Our target is a HlyD family type I secretion membrane fusion protein from Ignavibacteria, and the stretch used here may be only one of its domains. Every structure and every binding outcome below is a computed prediction; nothing has been measured.

The target chain reads: MKILIVDDSARMRNMIKSMVRLKQKPQDTLEFFECSDGTDAINEYEKIHPDWLLMDIAMKNMNGLDASAIIKKRFPEAKIIIITNYDDAQFRLRALQSGIVHYILKENLNQIQEIINEPNLKRTF

The binder is a 65-residue minibinder, and it starts as: SKMKKYLEELEKLGLGSMPVVKKLIKEVLYAKDNGIEISDEDEKNIFDFAKEMAKEKKKALKEKQ

Structure prediction before any mutation:
């Protein structure tokens, strides 16, 4: 399983990796790829074609919602989880309008595991 | 154990009862109970994050007053 993590904080990227590893099945292989910028994320997605893209919103050069919308438009199959400190109805609506159905607050990082490891999507919103 | 040290630190800071802290500790304990190998680095990363989020939440509550 290939996971691309996009957040301008190395500490946050390490935390996300740690949370994913907490429920890693022994038979699964995990490969983590990392970016700190939304513009780099678009290029890295094209190269890697990860199974999951974990995207922060607040970055200096390109907003994570804008980067995610570009990626989703180019690659409609992209599986994107927004991970953010912003509990904002307009941001949630923008994500949904781009076809992104997973929006997690950084206080709820435990939800990453449920999304990635869920064999069916009946628990999605 | 290192977990006991982490919990004692959170209690000293008055953060041990905060929902974000309880939630993340529960995930670590659940993983250990299911035989998942957790590195010292992963455990530290989760603890440090729980502490930082709890501090931010506590600060935000203070500023609303």
């Amino acid at each position: 399983m290939k996971i691309l993590i996009v957040d301008d904080s190395a500490r946050m990227r390490n935390m996300i990796k740690s949370m994913v590893r907490l429920k890693q099945k022994p038979q699964d292989t995990l490969e983590f790829f990392e970016c700190s910028d939304g513009t780099d994320a678009i290029n890295e997605y094209e190269k890697i074609h990860p199974d999951w893209l974990l995207m922060d919103i607040a970055m200096k050069n390109m907003n994570g919602l804008d980067a995610s919308a570009i990626i989703k438009k180019r690659f409609p199959e992209a599986k994107i989880i927004i991970i953010t400190n912003y509990d904002d109805a307009q941001f949630r609506l923008r994500a949904l309008q781009s076809g992104i159905v997973h929006y997690i607050l950084k206080e709820n990082l435990n939800q990453i595991q449920e999304i990635i490891n869920e064999p069916n999507l009946k628990r999605t919103f | 154990s290192k977990m006991k040290k982490y919990l004692e630190e959170l209690e000293k800071l008055g953060l041990g009862s905060m929902p974000v802290v309880k939630k993340l500790i529960k995930e670590v304990l659940y993983a250990k109970d299911n035989g998942i190998e957790i590195s010292d680095e992963d455990e530290k990363n989760i603890f440090d994050f729980a502490k930082e989020m709890a501090k931010e939440k506590k600060k935000a509550l203070k500023e609303k007053q």

In the starting model, binder helices 2 and 3 and the loop between them cover the target. I46 and F49 on helix 3 sit over a greasy patch that includes target M15, M19, L22 and L109, with L24 on helix 2 and I36 and I38 in the loop adding to it. Around that patch, D42 pairs with target R21, E27 with target K23, and K57 with target E107. Each trial changes the best design so far, which we call the parent. Try to guess each result before you read it.

Trial 1 makes three mutations: L24->I, A54->V and K57->A. L24 rests on target M19, A54 on helix 3 has no steady contact, and K57, near the end of helix 3, forms a salt bridge with target E107. Quick computed pass on the trio: it seems to hurt binding, so the parent stays. I24 shifts from M19 to M15, V54 still touches nothing, and A57 loses E107 altogether. Losing that charge pair is a plausible cause, though the three changes can't be separated.

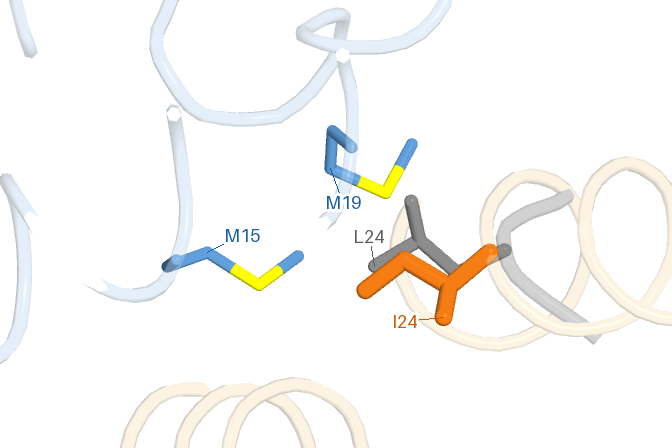
Trial 1, L24->I on the binder (old side chain gray, new one orange), with target M15 and M19 in blue. In every panel, a dashed line is a polar contact in that particular model; the discussion ignores those that don't recur across predictions.

Trial 2 pairs M18->F with I38->V. M18 sits in the loop before helix 2 without a steady target contact, while I38, in the loop before helix 3, rests on target L22. Applied to this binder, the pair is predicted to be beneficial for binding the target, and it becomes the new parent. F18 still makes no steady contact, and V38 keeps its place on L22. The contacts don't explain the gain.

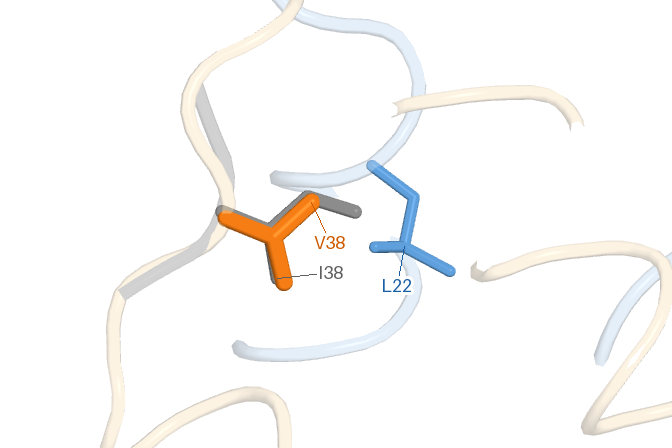
Trial 2, I38->V in the binder loop, with target L22.

Trial 3 brings I46->L, M53->F and K57->E, all on helix 3. I46 covers target M15, S18, M19 and L22; M53 lies on E107; K57 holds its salt bridge with E107. Computed for this set: weaker binding to the target, so the parent is kept. L46 holds all four of its neighbors and F53 reaches K106 as well as E107, but E57 now puts a negative charge beside the negative E107. Binder L24 also loses M15 and M19. Repulsion at position 57 is a likely contributor.

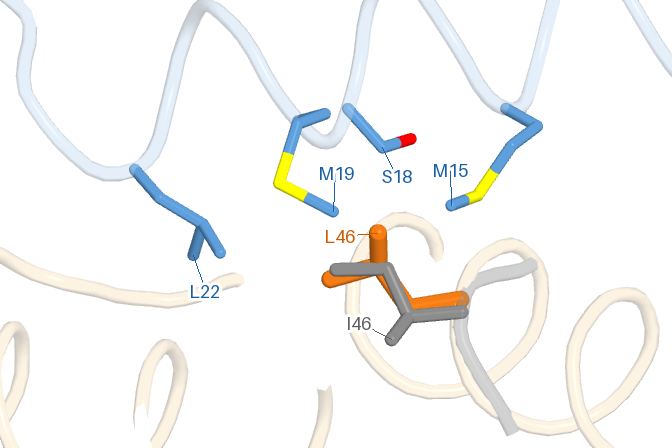
Trial 3, I46->L on binder helix 3, with target M15, S18, M19 and L22.

Trial 4 combines L24->V, D42->F and F49->M. L24 touches target M15 and M19. D42, early in helix 3, hydrogen-bonds to S18 and forms a salt bridge with R21. F49 fills the space among M12, M15, K106 and L109. Binder with these three mutations — predicted to be a much weaker hit than the running best, which carries on unchanged. The model can't place this variant reliably, so its new contacts can't be read. One likely problem is that phenylalanine has no charge to offer R21.

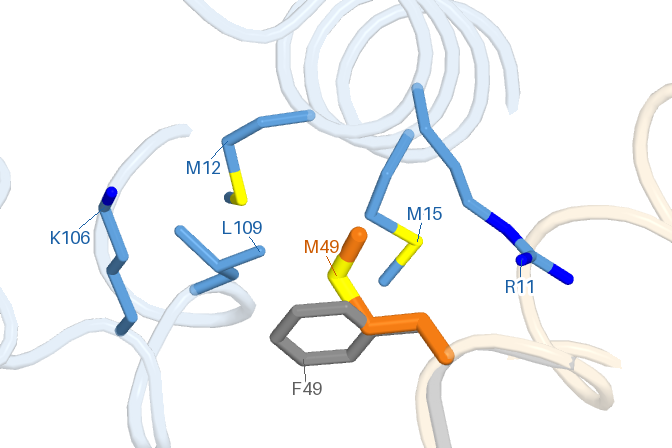
Trial 4, F49->M laid onto the earlier design's pose, with target R11, M12, M15, K106 and L109.

Trial 5 tries I46->M, F49->M and K57->R. The first two residues cover the greasy patch, I46 over target M15, S18, M19 and L22 and F49 over M12, M15, K106 and L109, while K57 pairs with E107. The predicted binding call for this trio against the target is a large loss, and the parent stands. Again the pose is too uncertain to read contacts from. Since arginine keeps the positive charge at 57, the two changes over the patch are the likelier trouble, but the trial doesn't isolate them.

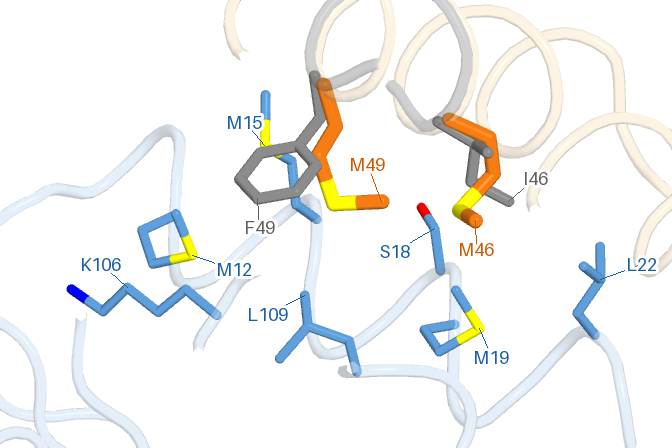
Trial 5, I46->M and F49->M, with target M12, M15, S18, M19, L22, K106 and L109.

Trial 6 replaces two greasy residues with polar ones: I36->S and F49->Q. I36, in the loop, lies on target L22 and K23; F49 has the four neighbors just described. My guess, following the computed ranking, is that this pair weakens binding badly, and the parent remains. S36 only grazes L22. Q49 reaches R11, M12 and M15 but gives up K106 and L109, while binder E27 picks up M19. Polar side chains probably suit this greasy surface poorly.

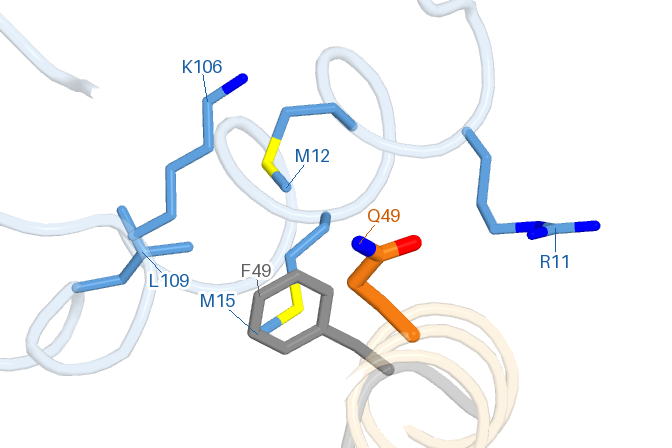
Trial 6, F49->Q on binder helix 3, with target R11, M12, M15, K106 and L109.

Trial 7 sets D42->E beside K57->M. D42 bonds to target S18 and pairs with R21; K57 pairs with E107. A quick modelled pass on the two: they seem to hurt binding, and the parent holds. E42 keeps every one of D42's contacts, whereas M57 has only a faint touch on E107 and no charge to pair with it. Elsewhere, L24 loses M15, I36 loses K23 and V38 loses L22, while E52 gains a salt bridge with R11 and the backbone of E37 hydrogen-bonds to R21. The missing charge at 57 may matter most.

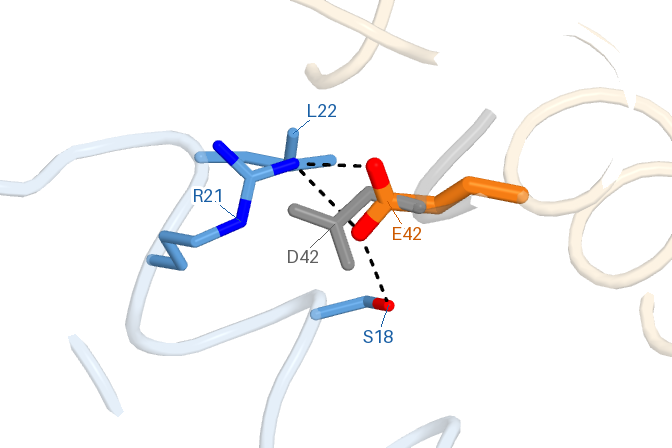
Trial 7, D42->E on binder helix 3, with target S18, R21 and L22.

Trial 8 enlarges two helix 2 residues: E27->W and A31->M. E27 lies against target N110, and the small A31 sits on L22. Applied to this binder, the pair is predicted to be strongly detrimental to binding the target, so the parent is retained. W27 covers M19, L22 and Q113, and M31 stays on L22, yet L24 loses both M15 and M19, and I46 loses S18. The added bulk may be pushing better-placed neighbors away.

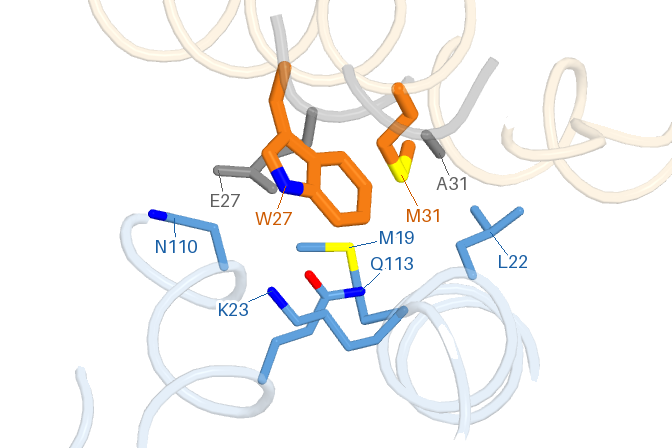
Trial 8, E27->W and A31->M on binder helix 2, with target M19, L22, K23, N110 and Q113.

Trial 9 makes V20->N, I36->D and K57->V. V20, at the start of helix 2, lies on target E107; I36 covers L22 and K23; K57 pairs with E107. Computed for this trio: far weaker binding to the target, and the parent goes forward. No trustworthy pose comes out, so there are no new contacts to report. A charged residue in the greasy place of I36, and a lost charge at 57, are both reasonable suspects.

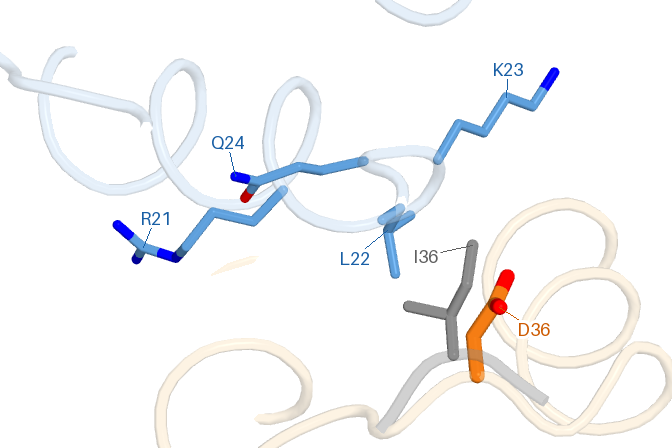
Trial 9, I36->D in the binder loop, with target R21, L22, K23 and Q24.

Trial 10 carries four mutations: L7->I, K23->R, M53->R and E56->I. L7 and E56 have no steady contact. Binder K23, on helix 2, hydrogen-bonds to target N108 and rests on N110, and M53 lies on E107. Binder with this set — predicted to be a stronger hit than the running best, and the new parent. R23 keeps N108 and adds a hydrogen bond to the backbone of E107. R53 forms a salt bridge with E107 and a hydrogen bond to N85. K57 swaps its salt bridge for plain packing on E107, and E52 pairs with R11. More positive charge around E107 is a likely help, though the credit is shared.

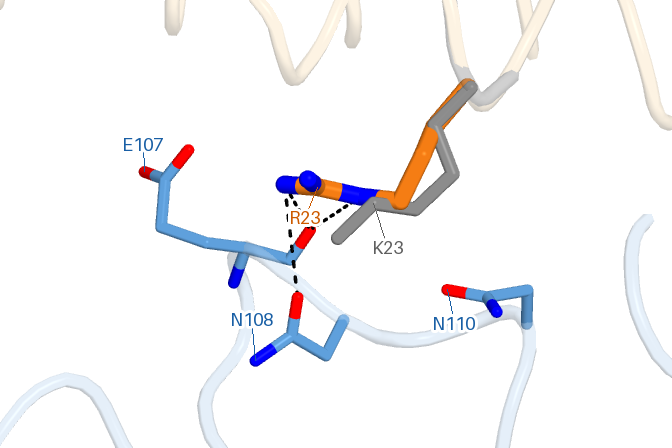
Trial 10, K23->R on binder helix 2, with target E107, N108 and N110.

Trial 11 changes G16->S, Y30->E and K32->M. G16 in the loop and K32 on helix 2 have no steady contact, while Y30, also on helix 2, lies against target K23. The predicted binding call for this set against the target is a gain, and it is the new parent. S16 and M32 still touch nothing, but E30 forms a salt bridge with target K23. Opposite charges meeting there may explain the gain, although the other two changes aren't ruled out.

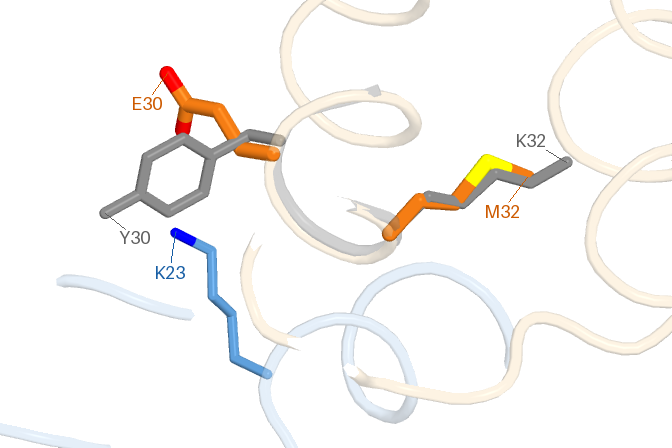
Trial 11, Y30->E and K32->M on binder helix 2, with target K23.

Trial 12 swaps two charged residues for greasy ones: E27->L and R53->M. In this parent, E27 touches target M19 and N110 and pairs with K23, while R53 bonds to N85 and pairs with E107. My guess, in line with the prediction, is that the two together weaken binding, and the parent stays. L27 keeps M19 and N110 but not the salt bridge, and M53 makes only slight contact with N85, K106 and E107. L24 loses M15 and M19, and I46 loses M19. Two lost charge pairs are the simplest reading.

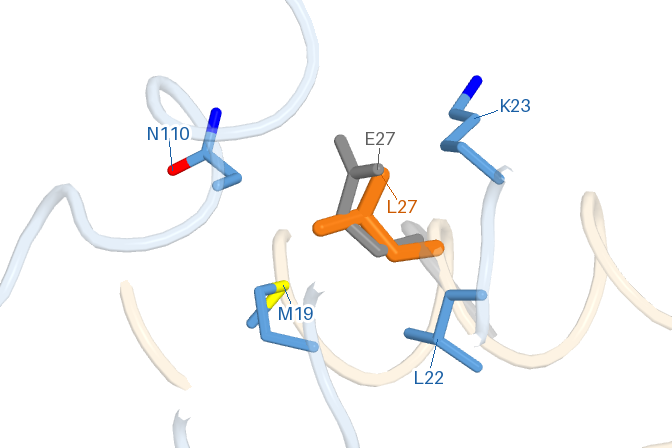
Trial 12, E27->L on binder helix 2, with target M19, L22, K23 and N110.

Trial 13 joins V20->Y, L24->W and D42->S. V20 lies on target E107, L24 on M15 and M19, and D42 bonds to S18 and pairs with R21. Quick computed pass on the three: they seem to hurt binding severely, and the parent is unchanged. Y20 hardly meets E107, W24 trades M15 for E107, and S42 just brushes S18. Serine has no charge for R21, which is a probable part of the loss.

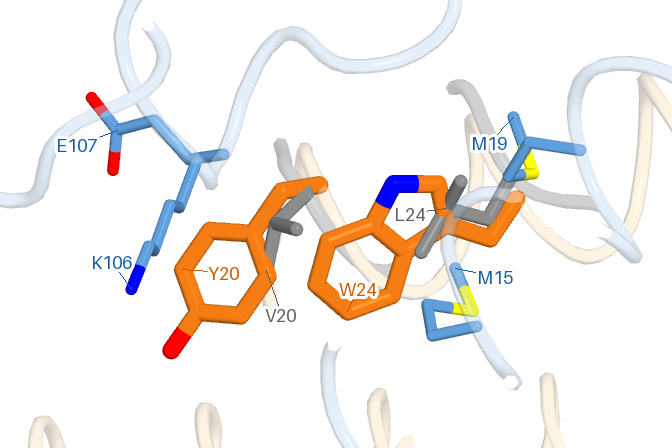
Trial 13, V20->Y and L24->W on binder helix 2, with target M15, M19, K106 and E107.

Trial 14 applies R23->I, E27->Y and R53->M. Binder R23 hydrogen-bonds to target N108 and the backbone of E107, E27 pairs with target K23, and R53 pairs with E107. Applied to this binder, the trio is predicted to be about neutral for binding the target, so the parent is kept. I23 rests on N110 and M53 on E107. Y27 spreads over M19, L22, K23 and N110 and hydrogen-bonds to the backbone of M19. Those broad tyrosine contacts may offset the lost charges.

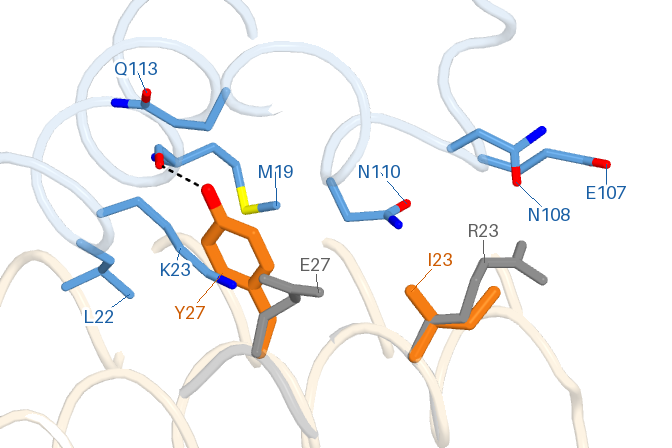
Trial 14, R23->I and E27->Y on binder helix 2, with target M19, L22, K23, E107, N108, N110 and Q113.

Trial 15 takes E27->K, I46->L and E52->M. E27 pairs with target K23, I46 covers M15, S18, M19 and L22, and E52 comes only loosely near R11. Computed for this set: much weaker binding to the target, and the parent continues. K27 keeps only N110, L46 drops M15, and M52 is as loose as E52 was. L24 also loses M15 and M19. Placing a positive charge where E27 met the positive target K23 is a likely fault.

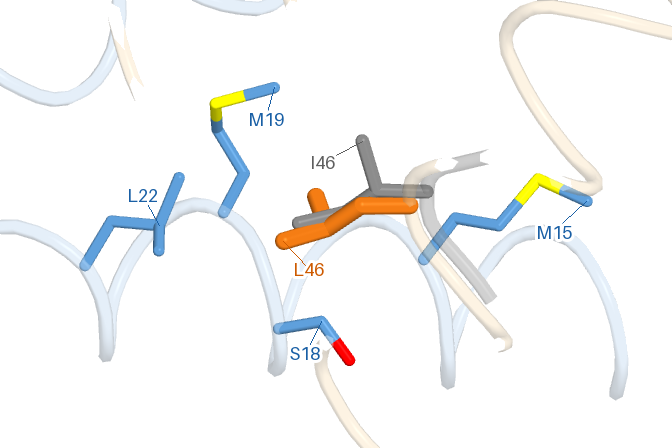
Trial 15, I46->L on binder helix 3, with target M15, S18, M19 and L22.

Trial 16 combines E27->L, I36->S, F49->Y and R53->T. E27 pairs with target K23, I36 lies on L22 and K23, F49 fills the space among M12, M15, K106 and L109, and R53 pairs with E107. Binder with all four — predicted to be a weaker hit than the running best, which stays in place. Y49 hydrogen-bonds to the backbone of K106, E107, N108 and L109, and S36 to that of L22. But L27 has only light contact with L22 and N110, and T53 merely rests on E107. The new hydrogen bonds seem not to repay the two lost salt bridges.

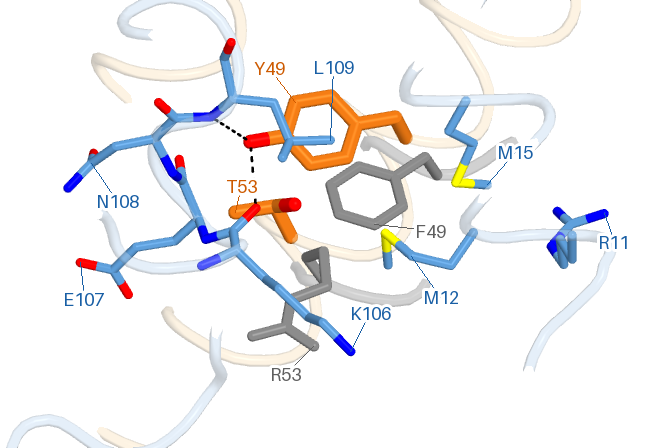
Trial 16, F49->Y and R53->T on binder helix 3, with target R11, M12, M15, K106, E107, N108 and L109.

Trial 17 makes M3->A on helix 1 and D40->E and A54->G on helix 3. None of the three has a steady target contact. The predicted binding call for this set against the target is a gain, and it becomes the new parent. The new residues touch nothing either, and K57 even loses its packing on E107. The contacts give no reason for the improvement, and no single mutation can claim it.

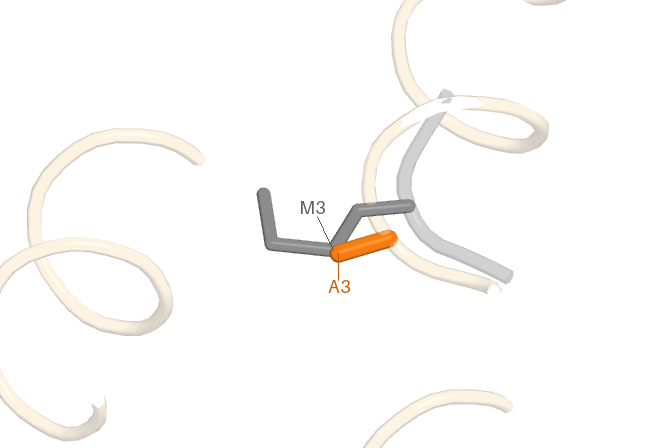
Trial 17, M3->A on binder helix 1, with no target residue close enough to be drawn.

Trial 18 tests V20->E, L24->Q, E27->G and K57->L. V20 lies on target E107, L24 on M15 and M19, E27 pairs with K23, and K57 pairs with E107. My guess, matching the computed ranking, is that this set weakens binding greatly, and the parent stays. E20 sets a negative charge near E107, Q24 and G27 keep only traces of contact, and L57 has none. R53 also loses its bonds to N85 and E107. Losing charge pairs and greasy contact together probably accounts for much of it.

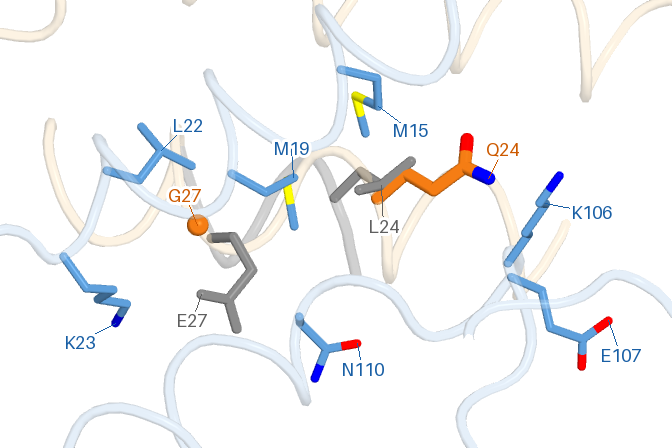
Trial 18, L24->Q and E27->G on binder helix 2, with target M15, M19, L22, K23, K106, E107 and N110.

The best design overall is therefore the one from trial 17, predicted to bind far better than the start: SKAKKYIEELEKLGLSSFPVVKRLIKEVLEAMDNGIEVSEEDEKNIFDFAKERGKIKKKALKEKQ

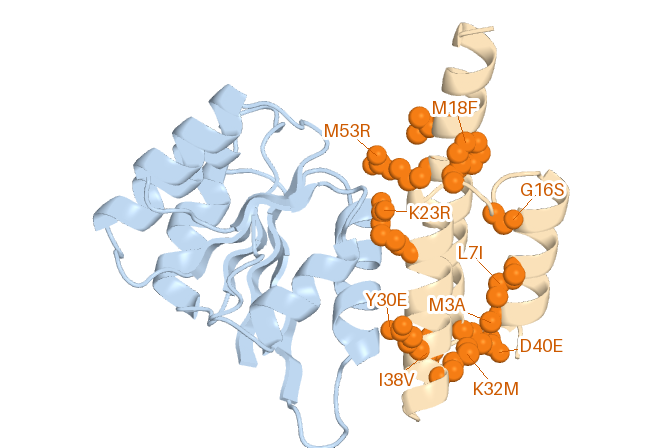
The whole final complex, target pale blue and binder pale orange, with the side chains that differ from the start as orange spheres.

What does this target want from a binder? The predictions favor a greasy center ringed by matched charges. Every trial bundles several mutations, so these lessons are leanings, not proofs.

At the center, keep L24, I36, I46 and F49. No replacement tried at these four came in a set that improved the prediction, whether polar or merely a different greasy shape. Position 38 is more relaxed, since valine holds target L22 as isoleucine did.

Around the center, match charge to charge. An acid at 42 suits target R21 and S18: aspartate is the safe choice, and glutamate keeps the same contacts but was tried only in a losing pair. Acids at 27 and 30 suit target K23, though tyrosine at 27 came through in a set that broke even. Near target E107, favor positive residues at 53 and 57, and arginine at 23 for its hydrogen bonds; the break-even set, which lacked both arginines, shows that those two may be replaceable in the right company.

Avoid acids beside E107, a positive charge at 27, and polar residues over the greasy patch. Be wary of extra bulk on helix 2. Finally, some predicted gains came with mutations that touch nothing, so positions away from the interface deserve trials too, even when the contacts can't say why.